A minibinder for a strand and helix surface of SecB

A site built from an exposed strand and a neighbouring helix poses two chemical problems at once. The strand's backbone needs hydrogen-bond partners, while the nonpolar side chains along the helix need a complementary shape, and both must be supplied with charged residues close by. The site in this case belonged to the protein-export chaperone SecB from Lactobacillaceae, and the binder was a 65-residue miniprotein.

The target sequence was: MTKDSKEKSRETVIKLVSYRVKDVSYHRYLSVSDYEKVDEDLKKPTINMQYGISEDAKHGKAEMSAHIVKPDQQQVGDITVVGFFDFRSDVTDFEQKKKLLAINGGAMLYPYLRATVSMVTALDNPDTTVLPTLNFVEQFEELNFKTTTSKFK

The starting binder sequence was: NRNRRIRRERVKLDPVEDGDGWIITLTVTLDDGRVVVERHRAPNVTPAALEPIFAALKKRIEAAQ

The predicted pose of the binder on its target:
């Protein structure tokens, strides 16, 4: 048994094939008083992650959205990135695919969401918004992510 | 429209696939209320492809103060 054979068997079981910024929307309120009347839930920053597996089970999709709040400038925004993945052909177990997508796929896509958020928020001030680091293993285990199978093209 | 008077769209990005690439429409509302619309052709819609567009936009916003 060679080191090369052993290292190849450990290579990536899921590959990010492509990704893009899907949507950017960034708004400001015209006054502090208008901002203060906004629903408190809309003034809480959030990150939402949705995953999908293709009907033929060969492809994965991750969609990540950040809701951004900058109270000092009365600004809110929503930024979405989407990524597309291929599973290695020897990965056949559906539950393993869901876990790989939510953990490995999520970790691969999230830096691009972070970069996009930083780029957009830098337009209005010298300080950018930096999204937090996330532990995708902990998020999967705690949330018991439900992977939805969708008809995606 | 009460929602329009309460807040103003500051930045909107609308990527549309076109052939082998993308047409990216970027709409920006400046502090004085002017709306700037830019259209850019790019091979993809990644942070790397957007960076020079946003860098140029930032300079325009700063010059408009």
């Amino acid at each position: 048994m060679t080191k090369d054979s052993k290292e190849k068997s450990r290579e990536t079981v899921i590959k990010l094939v492509s990704y893009r910024v899907k949507d950017v929307s960034y708004h400001r309120y015209l006054s502090v008083s208008d901002y203060e009347k906004v629903d408190e839930d809309l003034k809480k920053p959030t990150i939402n992650m949705q995953y999908g597996i293709s009907e033929d089970a060969k492809h994965g999709k991750a969609e990540m959205s950040a809701h951004i709040v900058k109270p000092d400038q009365q600004q809110v925004g929503d930024i979405t990135v989407v990524g597309f993945f291929d599973f290695r052909s020897d990965v056949t177990d559906f539950e393993q695919k869901k876990k790989l997508l939510a953990i490995n796929g999520g970790a691969m896509l999230y830096p691009y969401l972070r970069a996009t958020v930083s780029m957009v928020t830098a337009l209005d001030n010298p300080d950018t918004t930096v999204l937090p680091t996330l532990n995708f293993v902990e998020q999967f285990e705690e949330l018991n992510f439900k992977t939805t199978t969708s008809k995606f093209k | 429209n009460r929602n329009r008077r309460i807040r103003r769209e500051r930045v909107k990005l609308d990527p549309v696939e076109d052939g082998d690439g993308w047409i990216i429409t970027l709409t920006v509302t400046l502090d004085d209320g002017r709306v700037v619309v830019e259209r850019h052709r790019a091979p993809n819609v990644t942070p790397a492809a957007l960076e020079p567009i946003f860098a140029a936009l930032k300079k325009r916003i700063e010059a408009a103060q």

Every structure and every effect on binding described here was computed, and none was measured. Each design added one substitution to the running best, which at first was the starting binder.

The first design carried p.Phe54Arg, and the prediction was that it would bind the target far worse. Phe54, in the binder's helix, had rested against the target's Met119, Val120 and Leu123. With arginine there, the binder could not be placed reliably, so there were no new contacts to read. Presumably a charged group was too costly to bury against that nonpolar patch.

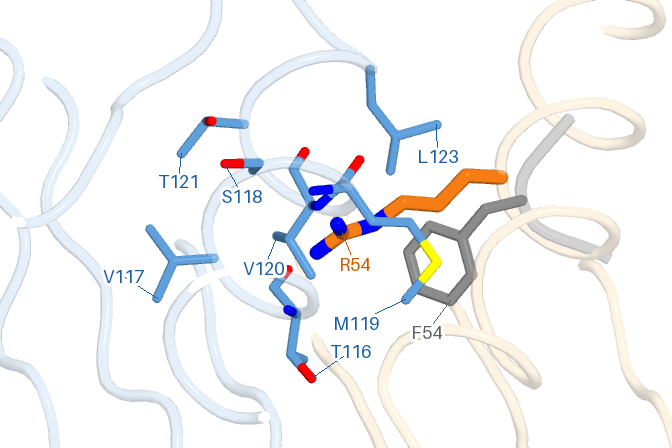
The p.Phe54Arg variant is laid onto the earlier pose, with the old side chain gray, the new one orange and target residues, including Met119, Val120 and Leu123, blue. Dashes in these pictures mark polar contacts in a single prediction; the text goes by what most predictions agree on, which may be fewer bonds.

With p.Leu50Ile, the direction of predicted binding was steeply downward. Leu50 sat a turn earlier in the same helix, touching Val21 on the target's strand and Met119 on its helix. The variant yielded no trustworthy complex. Isoleucine is as large and as greasy as leucine but branches closer to the backbone, which suggested that shape mattered here, either for the fit or for the binder's own helix.

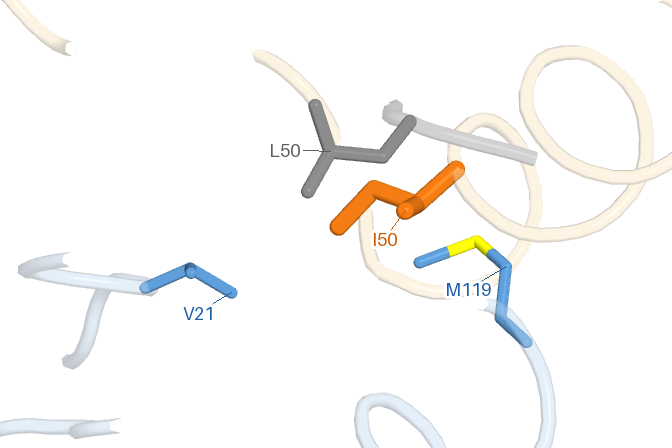
The p.Leu50Ile variant is superimposed on the earlier pose beside target Val21 and Met119.

For p.Val45Trp, the model expected binding to fall sharply. Val45, in a binder loop, had lain against target Val21 and shared a backbone hydrogen bond with it. The tryptophan design had no dependable placement. A plausible reading was that the bulky indole could not be housed where the two backbones came so close.

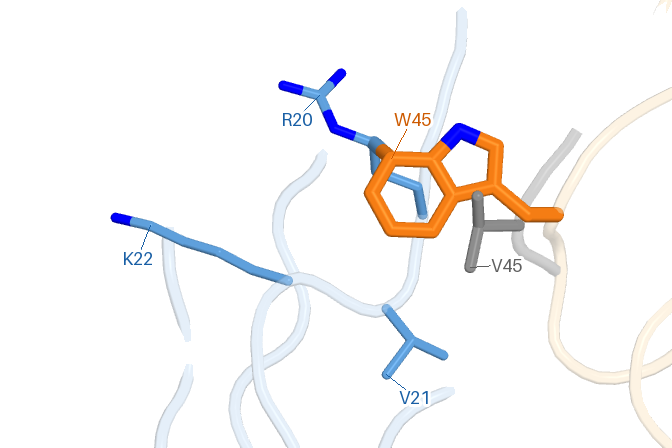
The p.Val45Trp substitution is shown with target Arg20, Val21 and Lys22.

Relative to the running best, p.Lys58Met seemed in the model to disfavor complex formation. Lys58, farther along the binder's helix, had donated a hydrogen bond to the backbone of target Ala122. Methionine cannot do that, and it settled against target Leu123 instead. Binder Val11 and Leu13 picked up contacts with target Tyr26 and Val21, respectively, but in this background the added packing apparently did not compensate.

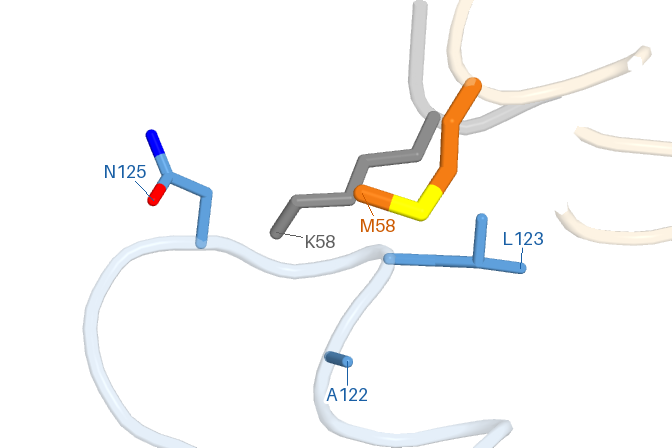
The p.Lys58Met substitution is shown with target Ala122, Leu123 and Asn125.

The binder with p.Asp31Val was predicted to bind less avidly than the running best. Asp31, in a loop, had formed a salt bridge with target Arg28, and valine traded this for nonpolar contact with target Leu30. The binder's N-terminal loop also shifted, with Ile6 leaving target Asp34 and Arg7 moving from target His27 and Tyr29 to Leu30. Either the missing charge pair or this rearrangement could have contributed, and the starting binder remained the running best.

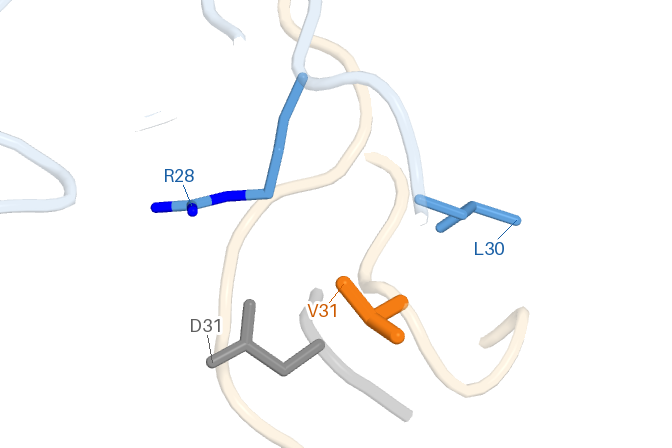
The p.Asp31Val substitution is shown with target Arg28 and Leu30.

Given p.Pro47Val, the binder was expected to bind the target far better. Pro47, at the start of the binder's helix, had nestled among target Tyr19, Tyr112 and Ala115. Valine kept all these neighbours and added a hydrogen bond from its backbone to Tyr19. Proline has no amide hydrogen, so a likely explanation was that valine supplied a donor while remaining compact and nonpolar. Elsewhere, binder Arg10 gained contact with target Arg28, and binder Val11 with target Tyr26 and Val120, while binder Leu57 drew away from target Leu123. This design became the running best.

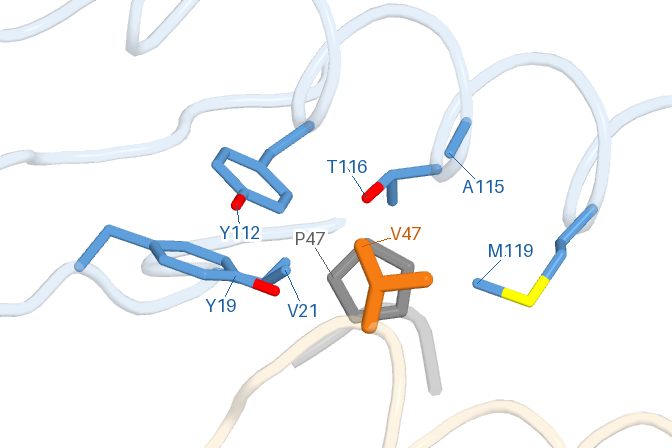
The p.Pro47Val substitution is shown among target residues including Tyr19, Tyr112 and Ala115.

With p.Leu57Ala, predicted binding moved upward. The leucine, in the binder's helix, now only grazed target Leu123, and alanine did the same. Binder Arg8 lost contact with target Leu30, and binder Asn44 lost a hydrogen bond to the backbone of target Tyr19, so the contacts did not explain the gain. Alanine suits helices, and perhaps the larger side chain was unnecessary. The substitution was carried forward alongside p.Pro47Val.

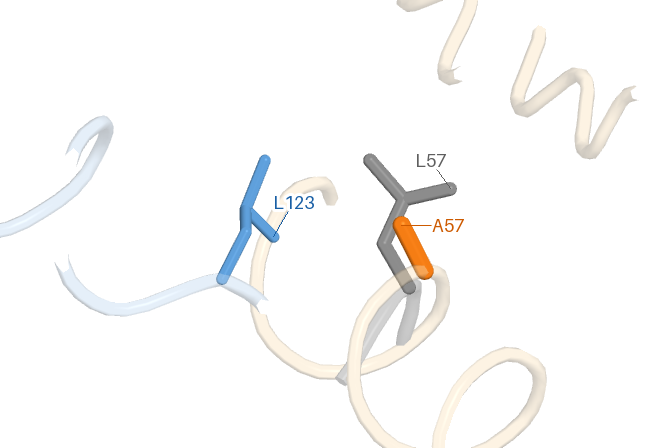
The p.Leu57Ala substitution is shown with target Leu123.

For p.Lys58Met, now made in this new background, the model expected binding to hold. Once again the hydrogen bond to target Ala122 gave way to packing against Leu123, which binder Leu26 also reached this time. The same local exchange had been unfavorable earlier, so its cost appeared to depend on the rest of the binder. Lysine stayed.

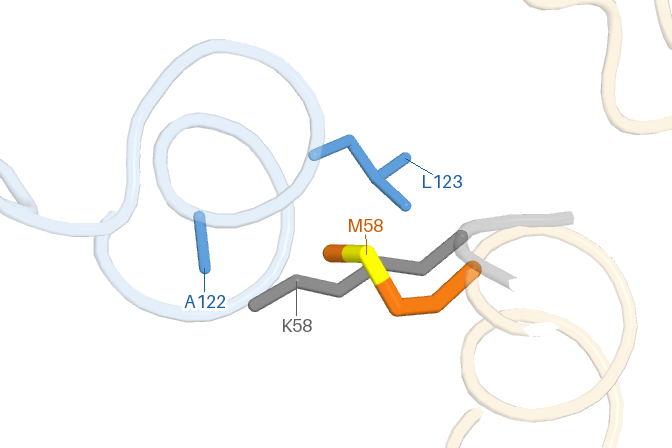
The p.Lys58Met substitution is shown with target Ala122 and Leu123.

Relative to the running best, p.Lys58Ser seemed to leave predicted complex formation about the same. The short serine lost the bond to target Ala122 and only brushed Leu123. Since it offered little packing in return, the lysine's hydrogen bond was probably worth little in this background, as often happens where water can compete. The running best was unchanged.

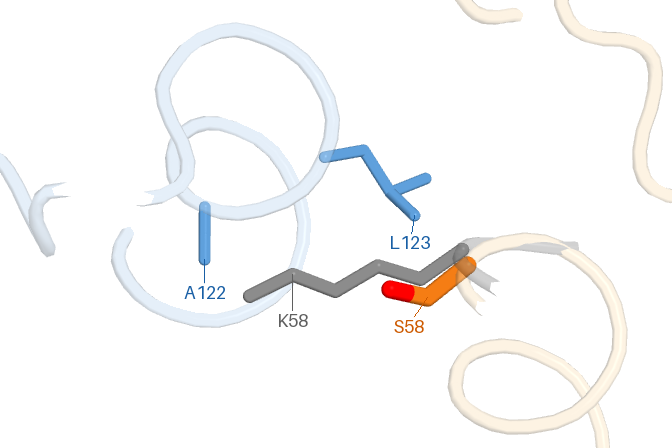
The p.Lys58Ser substitution is shown with target Ala122 and Leu123.

The binder with p.Phe54Trp was modelled as binding less avidly than the running best. Tryptophan still covered target Met119, Val120 and Leu123 and added a hydrogen bond to the Met119 backbone, while binder Val28 reached Leu123. However, binder Val47 lost target Tyr112, and binder Arg10 lost its packing against target Arg28. The larger ring may have disturbed the seating of the whole binder, and phenylalanine was retained.

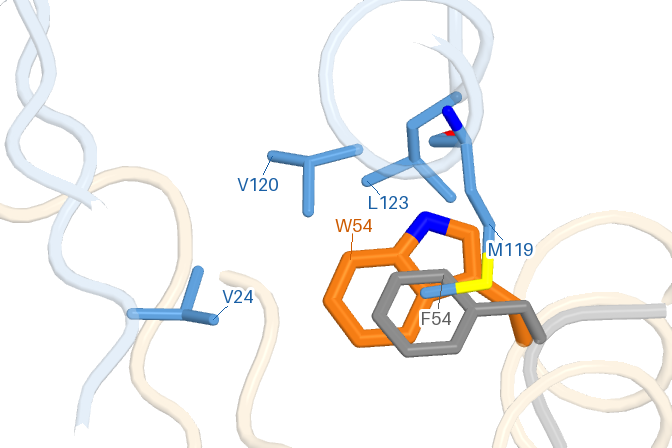
The p.Phe54Trp substitution is shown with target Val24, Met119, Val120 and Leu123.

Given p.Lys12Thr, the binder was predicted to bind much as before. Lys12, on the binder's first strand, had paired with target Asp23 in the starting complex, but in the running best it merely skimmed Val24, as did threonine. In the N-terminal loop, Ile6 let go of target Tyr29, Leu30 and Asp34, while Arg7 met target Arg28 and Asp124 and Arg8 hydrogen-bonded to target Tyr26. These changes may have offset one another, and the substitution was not kept.

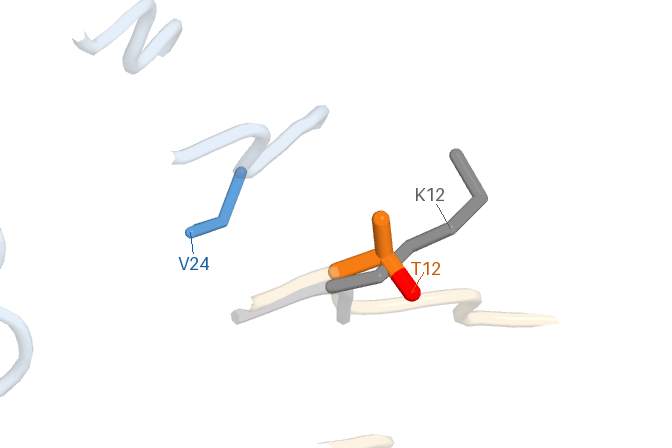
The p.Lys12Thr substitution is shown with target Val24.

With p.Val11Trp, the computed direction of binding was sharply downward. Val11 had paired its backbone with target Tyr26 and fitted against Tyr26, Val120 and Leu123, linking the target's strand and helix. No credible complex emerged for the variant. Neighbouring side chains on a strand point opposite ways, and unlike position 12, this one faced into the interface, where there was probably too little room for tryptophan.

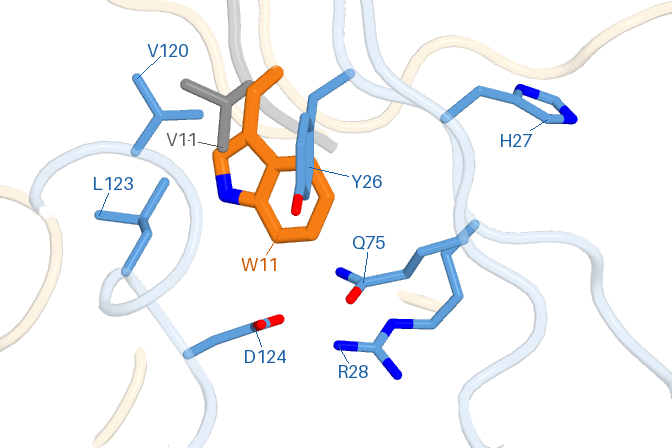
The p.Val11Trp substitution is shown among target residues including Tyr26, Val120 and Leu123.

For p.Asp31Thr, the model expected binding to hold roughly steady. Like valine before it, threonine gave up the salt bridge with target Arg28 and leaned on Leu30. Binder Ile6 lost its hold on target Tyr29, Leu30 and Asp34, and binder Arg7 moved against target Arg28 and Asp124. The salt bridge therefore looked dispensable here. Threonine's hydroxyl might suit the position better than valine's methyl, but the backgrounds also differed. Aspartate stayed.

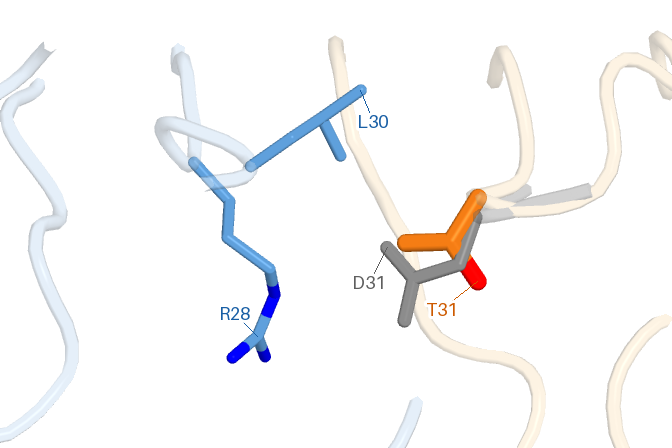
The p.Asp31Thr substitution is shown with target Arg28 and Leu30.

Relative to the running best, p.Arg8Pro was predicted to favor complex formation. Arg8, in the loop leading into the binder's first strand, had shared a backbone hydrogen bond with target Arg28. Proline still bonded to Arg28 through its backbone and also lay against target Asp124. Binder Arg7 gained a hydrogen bond to target Gln73 and lay along Arg28 despite their like charges, while binder Ile6 released target Tyr29, Leu30 and Asp34. Proline restricts backbone rotation and may have steadied this arrangement. The design became the running best.

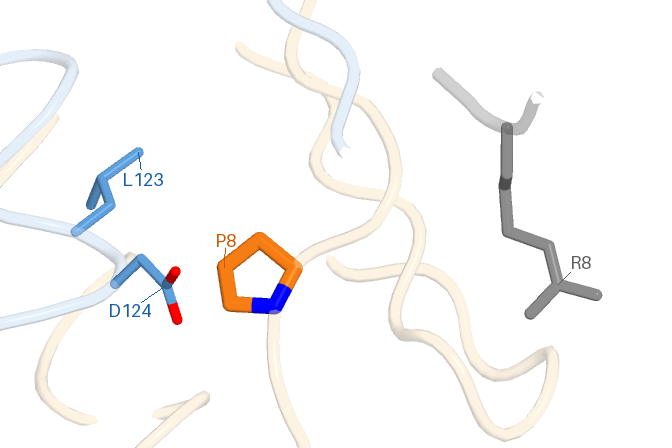
The p.Arg8Pro substitution is shown near target Leu123 and Asp124, with the old binder laid onto the new pose.

The binder with p.Glu51Gln was expected to bind about as avidly as the running best. Glu51, in the binder's helix, made only glancing contact with target Met119, and so did glutamine. The negative charge seemed to matter little at this marginal position, and the substitution was not adopted.

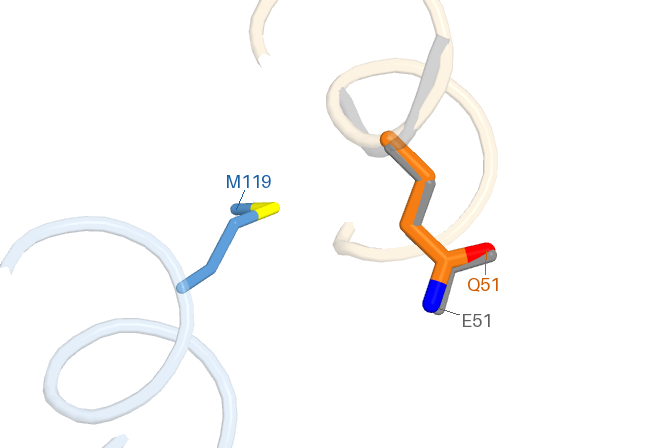
The p.Glu51Gln substitution is shown with target Met119.

Given p.Leu13Met, the binder was predicted to bind the target essentially no differently. Leu13, on the first strand, had touched target Val24 and paired with its backbone. Methionine preserved both interactions and also reached target Val21. Either nonpolar side chain appeared adequate with the backbone pairing intact, and leucine remained.

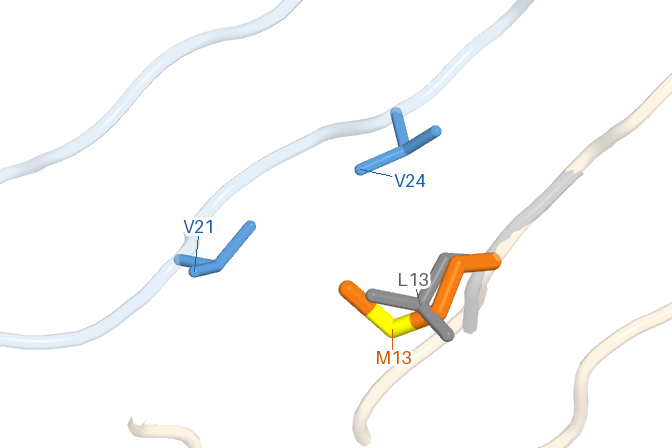
The p.Leu13Met substitution is shown with target Val21 and Val24.

With p.Arg7Leu, predicted binding went down. Arg7, in the N-terminal loop, had lain against target Arg28 and Asp124, forming a salt bridge with Asp124 and a hydrogen bond with Gln73. Leucine scarcely reached Arg28, and binder Pro8 lost its hydrogen bond to that residue, although binder Lys58 gained contact with target Leu123. Arginine's polar interactions seemed to outweigh any repulsion from Arg28, and it was retained.

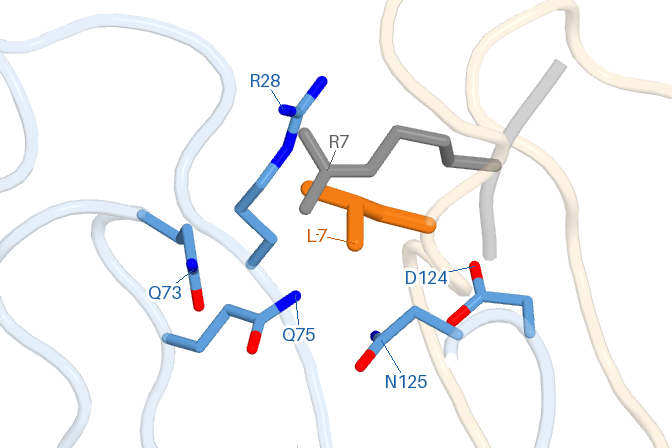
The p.Arg7Leu substitution is shown among target residues including Arg28, Gln73 and Asp124.

The best design overall was p.Arg8Pro/p.Pro47Val/p.Leu57Ala. Its interface was modelled with confidence, and it was predicted to bind far better than the starting binder.

Its sequence was: NRNRRIRPERVKLDPVEDGDGWIITLTVTLDDGRVVVERHRAPNVTVAALEPIFAAAKKRIEAAQ

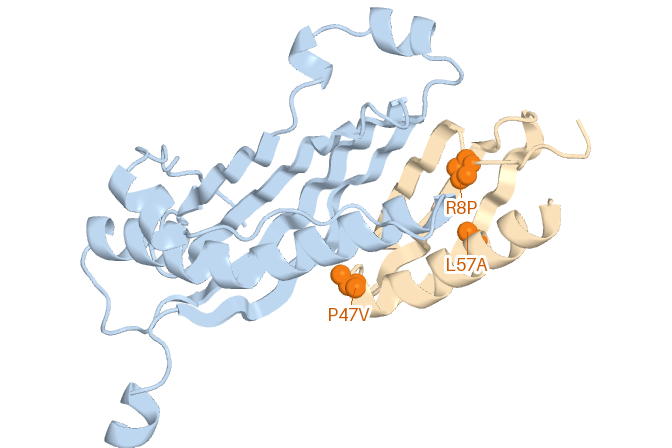
The whole final complex is shown with the target pale blue, the binder pale orange and the side chains of p.Arg8Pro/p.Pro47Val/p.Leu57Ala as orange spheres.

What, then, did this target want? The predictions favored backbone pairing along its strand, with binder Glu9, Val11, Leu13 and Val45 bonded to target Arg28, Tyr26, Val24 and Val21, respectively. They also favored closely fitted nonpolar side chains on the binder: compact valines at 11 and 45, leucine or methionine at 13, leucine at 50, and phenylalanine at 54 over target Met119, Val120 and Leu123. At binder position 47 they preferred valine, with its backbone free to bond to target Tyr19, and at 57 a small alanine. At the polar end of the site, they favored binder Pro8, with Arg7 reaching target Asp124 and Gln73.

Binder positions 12 and 51 tolerated the polar replacements tried, while 31 and 58 gave mixed results across side chains and backgrounds. The predictions argued against leucine at 7 and tryptophan at 54, and most strongly against tryptophan at 11 or 45, isoleucine at 50, and a charged arginine at 54.